A binder for this site on an ankyrin repeat-containing protein from Alteromonadaceae had to cover two greasy phenylalanine rings while accommodating the arginines, lysines and exposed backbone around them.

Target sequence: MTFSIDQKLIFAVRGKNLELVKERIAAGGNLNYQDVSHGSALVAAINNNDVTMIQYLIDHGSDVNAENAHGIVPIEIALHHATDEVVRLLAWSGAKLHSRSRPHWRKRLEECLSSR

Starting minibinder, 72 residues: MKLLDRLKKKYEKELGSRDKYYFKAFIEMLKKSKNMTEKDIIENAKELMKNMATEKGKKIVLKVLKKFLKAR

Folding the sequences together gives this model.
């Protein structure tokens, strides 16, 4: 009937409400939950370019390589829409492109990871 | 529901992207609310409003909520 704790966690991340995110995690919210309509918490933070939130979620157990329903990994989403800083954060945290990823995303990733 | 579609179209353009996201989620919840109690509908609206950036956005949600519940 009402929104689940997992949905509320995604809403809090989308709203950049770190204190509410902490509350939802403490209440048992599943950081790796994939909502049909709203995606995942990690992807919501990536779409916000919210480096602080991304780091917080990773530190608390978000799977940087969790595929969405279409087989897309978070770093692909970042390579499409996010800042270089977000891309580097994900890569340094162990995010990997699939071998099937488009060549231009791999090229951008290599550029982000080089000394400039 | 035509009421919700008209209200969405009327108010969506007045909202920034963050508030627009929550307003859209609110409208979709209302469209799926046939078997929800009024208390649960209000509770979900409050949850979405917690995350909105502006008081204007929150007032729009409350205005639409009032119209929906009256027509329900």
């Amino acid at each position: 009937m009402t929104f689940s704790i997992d949905q509320k966690l995604i809403f809090a991340v989308r709203g950049k409400n770190l204190e509410l995110v902490k509350e939802r995690i403490a209440a048992g919210g599943n950081l790796n939950y994939q909502d049909v309509s709203h995606g995942s918490a990690l992807v919501a933070a990536i779409n916000n370019n919210d480096v602080t939130m991304i780091q917080y979620l990773i530190d608390h157990g978000s799977d940087v390589n969790a595929e969405n329903a279409h087989g897309i990994v978070p770093i692909e989403i970042a390579l499409h829409h996010a800042t270089d800083e977000v891309v580097r954060l994900l890569a340094w945290s162990g995010a990997k492109l699939h071998s099937r990823s488009r060549p231009h995303w791999r090229k951008r990733l290599e550029e982000c990871l080089s000394s400039r | 529901m035509k009421l919700l579609d008209r209200l969405k179209k009327k108010y969506e353009k007045e909202l920034g992207s963050r508030d627009k996201y929550y307003f859209k989620a609110f409208i979709e919840m209302l469209k799926k609310s046939k078997n929800m109690t009024e208390k649960d509908i209000i509770e979900n609206a409050k949850e979405l409003m917690k995350n909105m950036a502006t008081e204007k956005g929150k007032k729009i949600v409350l205005k639409v909520l009032k119209k929906f519940l009256k027509a329900r």

The binder met the site with helix 2, which faced the target's Arg14, Gly15 and His38, and helix 3, which lay along its Thr2 and Phe3. Both helices reached the target's Phe11. Every structure and outcome here came from computation, with nothing measured at the bench. Each design was made from the incumbent, the best sequence so far, and compared with it.

Carrying E47Q and L48Y in helix 3, the binder was predicted to attach far less firmly. Its Glu47 had rested against the target's Phe3 and Lys8 and formed a salt bridge with Arg24, while its Leu48 had touched both phenylalanines. Glutamine gave up the charge and tyrosine added bulk, but no reliable pose emerged to show which mattered.

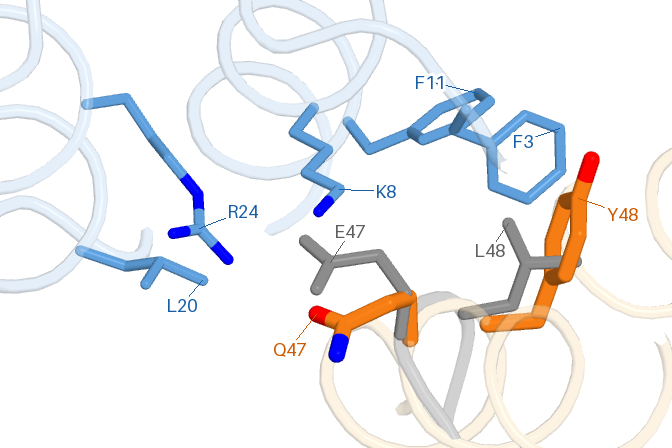
E47Q and L48Y overlaid on the earlier pose, with old side chains in gray, new ones in orange and the target's Phe3, Lys8, Phe11 and Arg24 in blue. Throughout, dashed lines are the polar contacts of just the one model drawn; the discussion ignores those that don't recur across predictions.

When A25T and N44I were examined, predicted binding was greatly diminished, and the binder could not be placed with confidence. Its Ala25, in helix 2, had only grazed the target's His38. Its Asn44, in helix 3, had lain against the target's Thr2 and Phe3 and hydrogen-bonded to the Phe3 backbone, a bond that isoleucine's side chain cannot make.

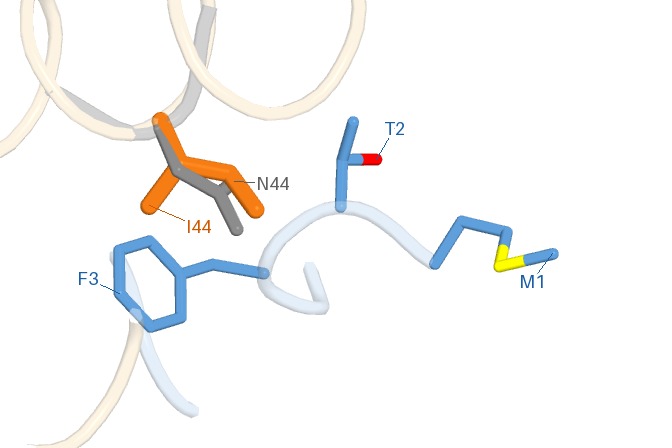
N44I overlaid on the earlier pose, near the target's Met1, Thr2 and Phe3.

E43M with L48M, both in helix 3, sharply weakened predicted affinity and left the pose uncertain. The binder's Glu43 had leaned on the target's Thr2. Methionine kept binder position 48 hydrophobic, but may have fitted Phe3 and Phe11 of the target less well than branched leucine. Either swap could have been responsible.

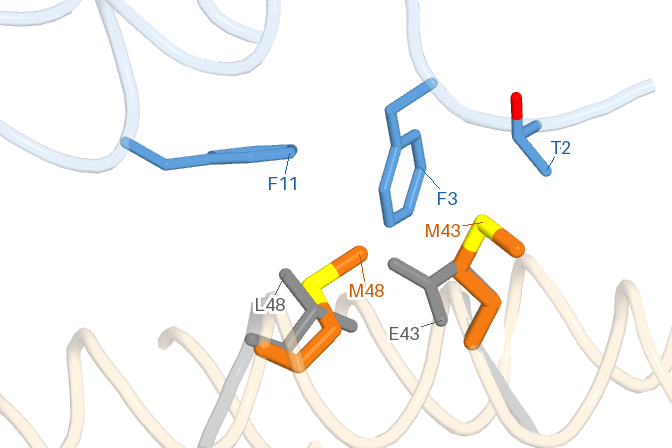
L48M and E43M overlaid on the earlier pose, beside the target's Thr2, Phe3 and Phe11.

With Y22E in helix 2, the binder was expected to hold on much more loosely. Its Tyr22 had covered the target's Phe11, Arg14 and Gly15 and hydrogen-bonded to the backbone of Phe11 and Gly15. Glutamate traded all this for a salt bridge to Arg14. The binder's Tyr21 also lost the target's His38, and its Asn51 shifted from the Phe11 side chain to that residue's backbone and Gly15. A charge pair was apparently a poor substitute for the ring.

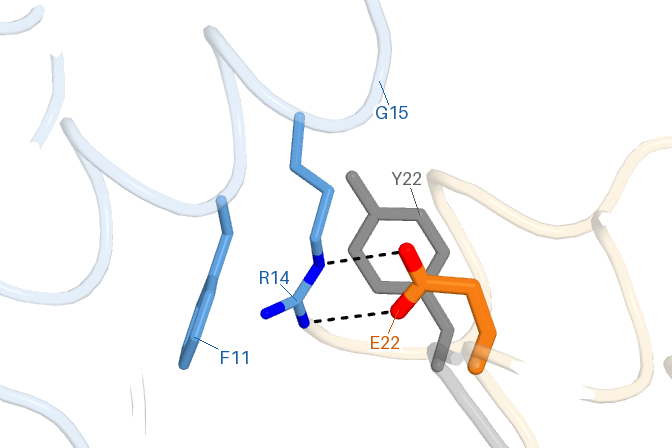
Y22E with the target's Phe11, Arg14 and Gly15.

Y22R and D40Y were tested together, and modelled binding fell steeply, with no dependable pose. Arginine replaced the helix 2 ring with a positive charge where the target presented its own Arg14. Tyrosine put a large ring in helix 3 where Asp40 had touched the target's Thr2. Their effects could not be separated.

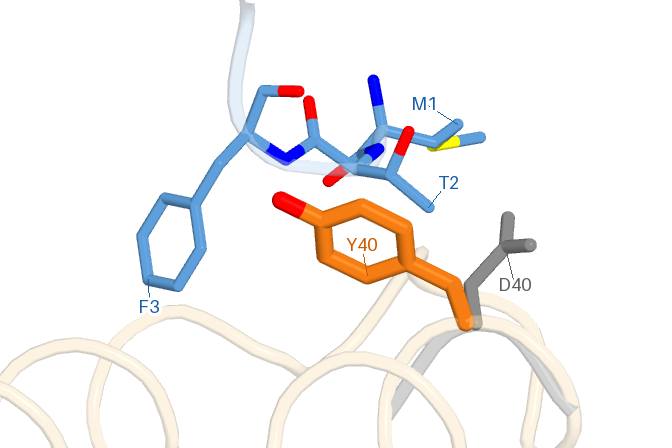
D40Y overlaid on the earlier pose, by the target's Met1, Thr2 and Phe3.

Y21E plus N44H lowered predicted affinity by a wide margin. The binder's Tyr21, in helix 2, had rested on the target's Arg14 and His38 and hydrogen-bonded to the latter, and glutamate offered no comparable flat surface. Histidine can form hydrogen bonds, though perhaps not with the geometry Asn44 had used at the target's Phe3 backbone. No trustworthy pose was available to check either idea.

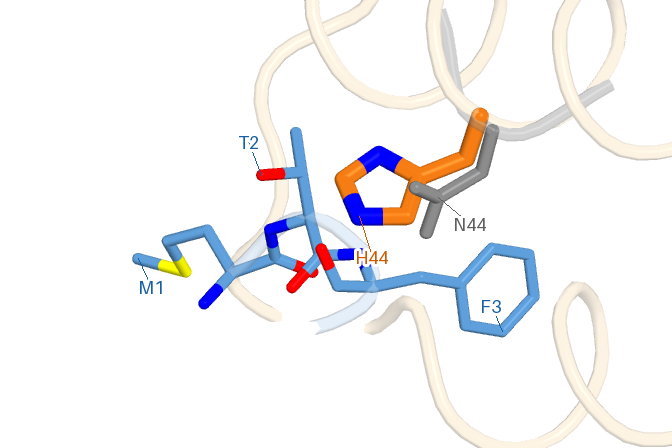
N44H overlaid on the earlier pose, next to the target's Met1, Thr2 and Phe3.

Bearing E47K and K50L in helix 3, the binder was predicted to grip far less tightly and had no convincing placement. Leucine removed a positive charge that had sat close to the target's Arg24, but lysine installed another in place of that arginine's salt-bridge partner. The charge reversal, also near the target's Lys8, seemed the likelier culprit.

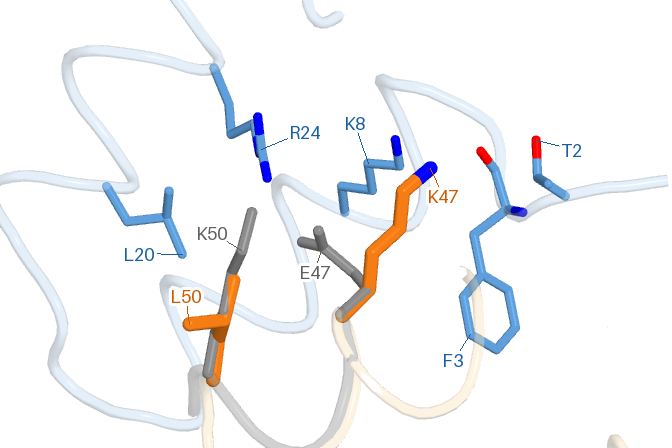
E47K and K50L overlaid on the earlier pose, with the target's Phe3, Lys8 and Arg24.

Y22V was examined, and computed binding was much reduced by it. The pose was unresolved, but valine was probably too short to span the target's Phe11, Arg14 and Gly15 as tyrosine had, and it is also a poor helix former. Hydrophobicity alone did not appear to suffice.

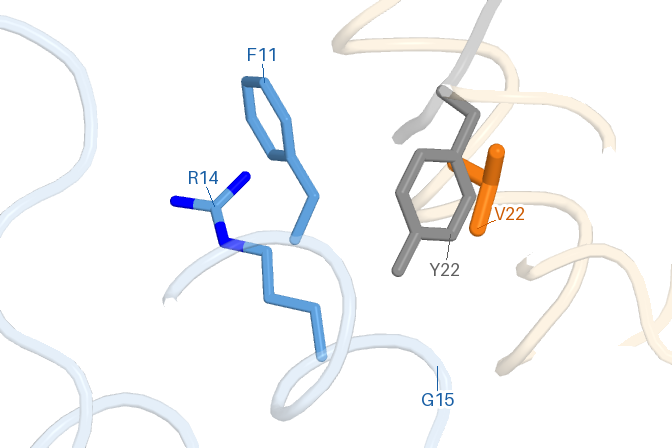
Y22V beside the target's Phe11, Arg14 and Gly15.

Y21M combined with E47F severely weakened modelled affinity, leaving no credible pose. The first swap removed the ring and hydroxyl that had met the target's His38, and the second removed the acid paired with its Arg24. Both replacements were nonpolar residues at spots that had made polar contacts.

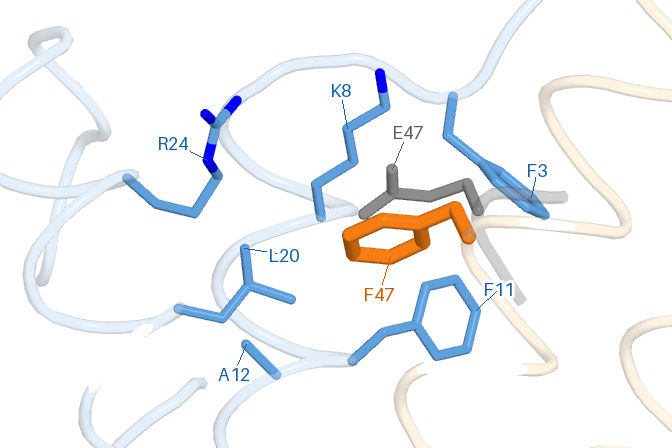
E47F among the target's Phe3, Lys8, Phe11 and Arg24.

Carrying N44F, the binder was expected to attach far more weakly, and its position was uncertain. This swap isolated binder position 44. A ring might have seemed a natural partner for the target's Phe3, but the result suggested that a compact amide able to bond to the backbone suited the spot better.

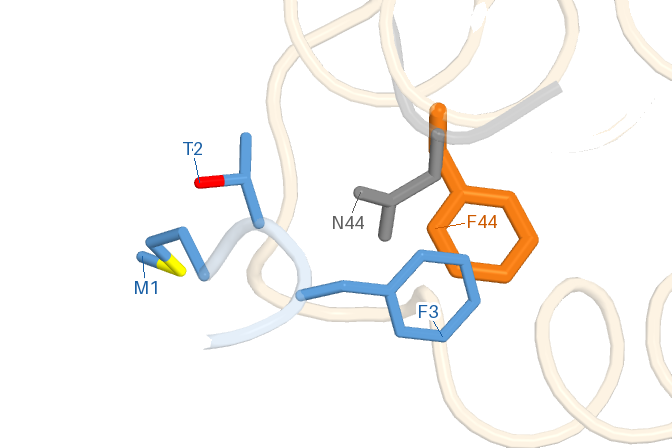
N44F overlaid on the earlier pose, near the target's Met1, Thr2 and Phe3.

When E43D was examined, predicted binding was diminished, plainly but not drastically. Aspartate kept the charge but, one methylene shorter, only brushed the target's Thr2, on which glutamate had rested. Reach probably mattered here, and aspartate's lower helix propensity may have added to the cost.

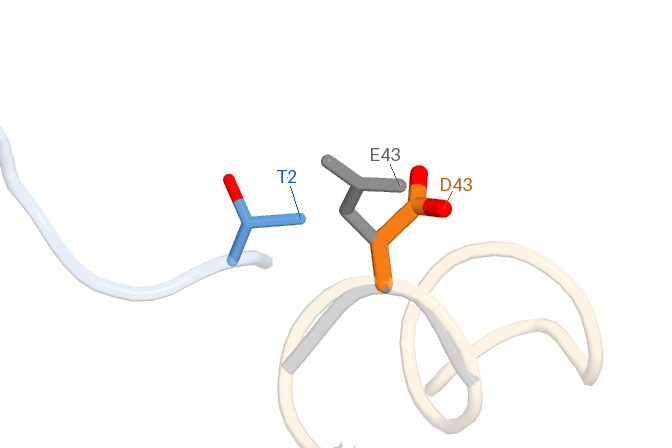
E43D next to the target's Thr2.

Y21F with M36Q greatly reduced expected affinity and gave no reliable pose. Phenylalanine kept the ring but lacked the hydroxyl for bonding to the target's His38. The binder's Met36, in a loop, had made only glancing contact with the target's Met1. The lost hydrogen bond was a plausible cause, although the pairing left that open.

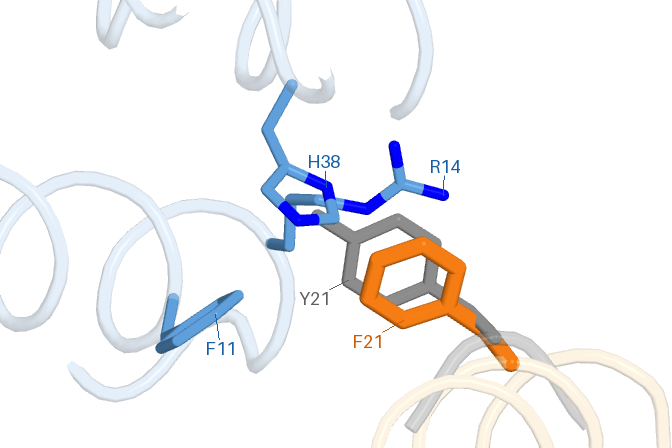
Y21F with the target's Phe11, Arg14 and His38.

With Y22F, the binder was predicted to attach more firmly, and this design replaced the starting sequence as the incumbent. Phenylalanine still covered the target's Phe11, Arg14 and Gly15, while the backbone hydrogen bonds disappeared. Taken with the glutamate and valine results, this pointed to the ring as the useful part. The hydroxyl's bonds may not have repaid the cost of removing it from water.

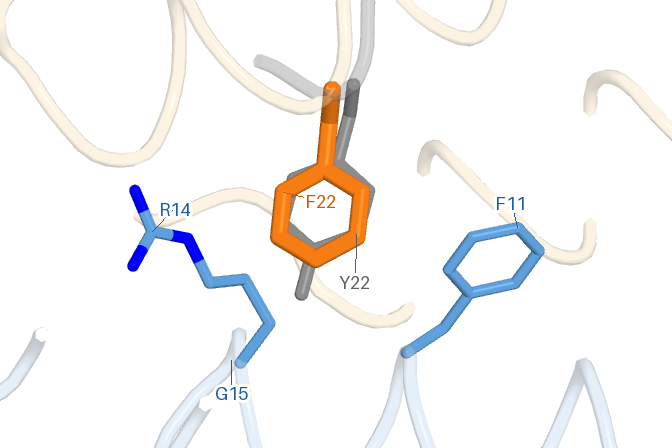
Y22F against the target's Phe11, Arg14 and Gly15.

R18Q and N51H were tested together and enhanced predicted binding, so both joined Y22F in the incumbent. In helix 2, Arg18 had touched the target's Gly15 and bonded to its backbone, whereas glutamine only skimmed Gly15 and Lys16. In helix 3, histidine kept Asn51's contact with the target's Phe11 and extended it to Ala12. The binder's Lys32 also gained a hydrogen bond to the target's Ser37. Broader packing or less positive charge near a basic surface could explain the gain, but neither swap was tried alone.

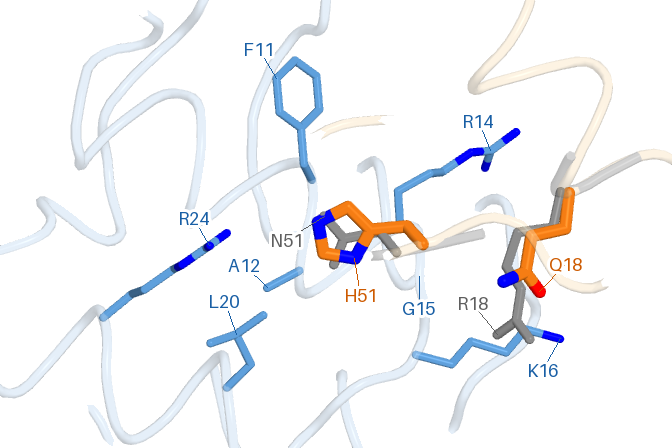
N51H and R18Q with the target's Phe11, Ala12, Gly15 and Lys16.

K13H with K24L left predicted affinity about where it was, and neither swap was kept. These binder positions, in helices 1 and 2 respectively, made no lasting contact with the target before or after, which fitted the lack of effect.

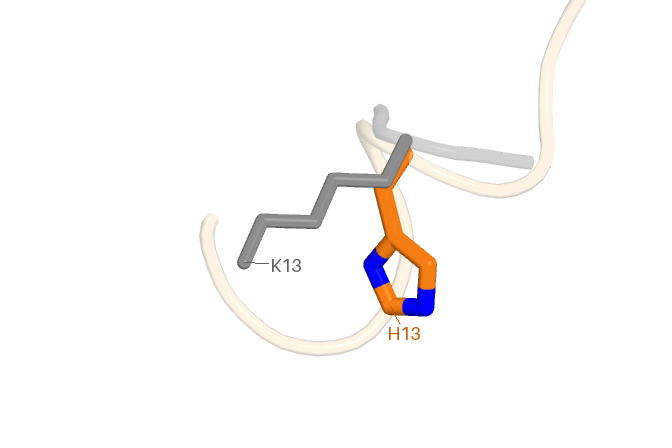
K13H, with no target residue near enough to be drawn.

Carrying Y21W and K67A, the binder was expected to attach with roughly equal firmness, and the incumbent stayed. Tyr21 had rested on the target's Arg14 and hydrogen-bonded to His38. Tryptophan lost that bond but lay against Phe11, Arg14 and His38, so its wider surface may have compensated. Binder position 67, in helix 4, had no steady target contact as either residue.

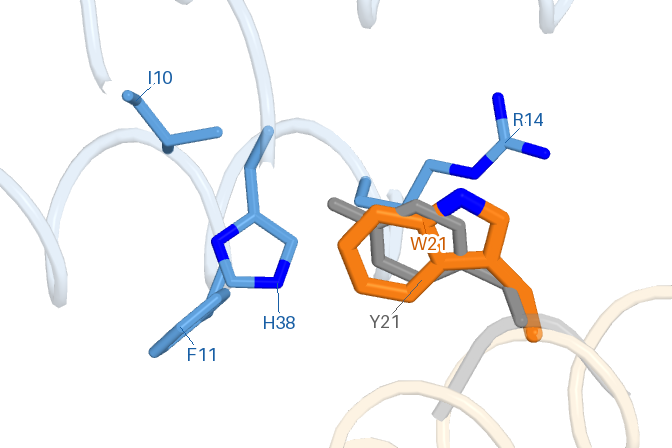
Y21W beside the target's Phe11, Arg14 and His38.

Y21R was examined, and modelled binding was greatly diminished by it. Arginine gave up the contacts with the target's Arg14 and His38 and instead hydrogen-bonded to the target's Asn48, while the binder's Asp40 picked up the target's Met1. These additions apparently did not offset losing the ring and bringing a like charge toward Arg14.

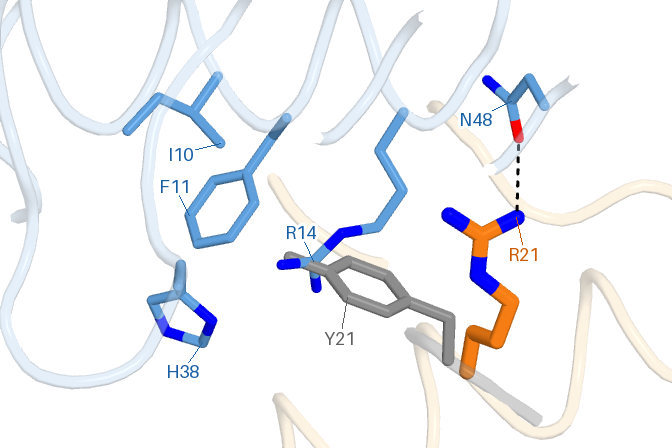
Y21R with the target's Arg14, His38 and Asn48.

The best design overall carried R18Q, Y22F and N51H. It had a confidently modelled interface and was predicted to bind far better than the starting sequence.

Final sequence: MKLLDRLKKKYEKELGSQDKYFFKAFIEMLKKSKNMTEKDIIENAKELMKHMATEKGKKIVLKVLKKFLKAR

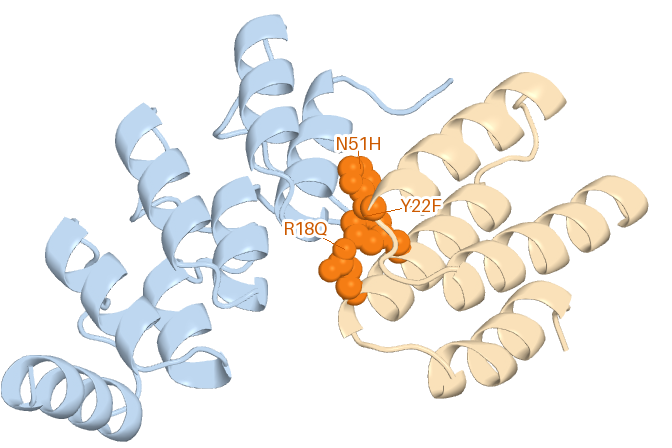
The final complex, with the target in pale blue, the binder in pale orange and the side chains changed from the start as orange spheres.

On helix 2 of the binder, the predictions favored aromatic cover: phenylalanine at 22 over the target's Phe11, Arg14 and Gly15, and tyrosine or tryptophan at 21 by its Arg14 and His38. On helix 3, they favored glutamate's reach at 43 toward the target's Thr2 and asparagine at 44 for its Phe3 backbone. The binder's Glu47, paired with the target's Arg24, and its Leu48, against both phenylalanines, also looked worth keeping, though they were only changed alongside other residues. Gln18 and His51 were favored as a pair. The predictions argued against charged residues in place of either helix 2 ring, a small side chain at 22, a shorter acid at 43 and a bulky hydrophobe at 44.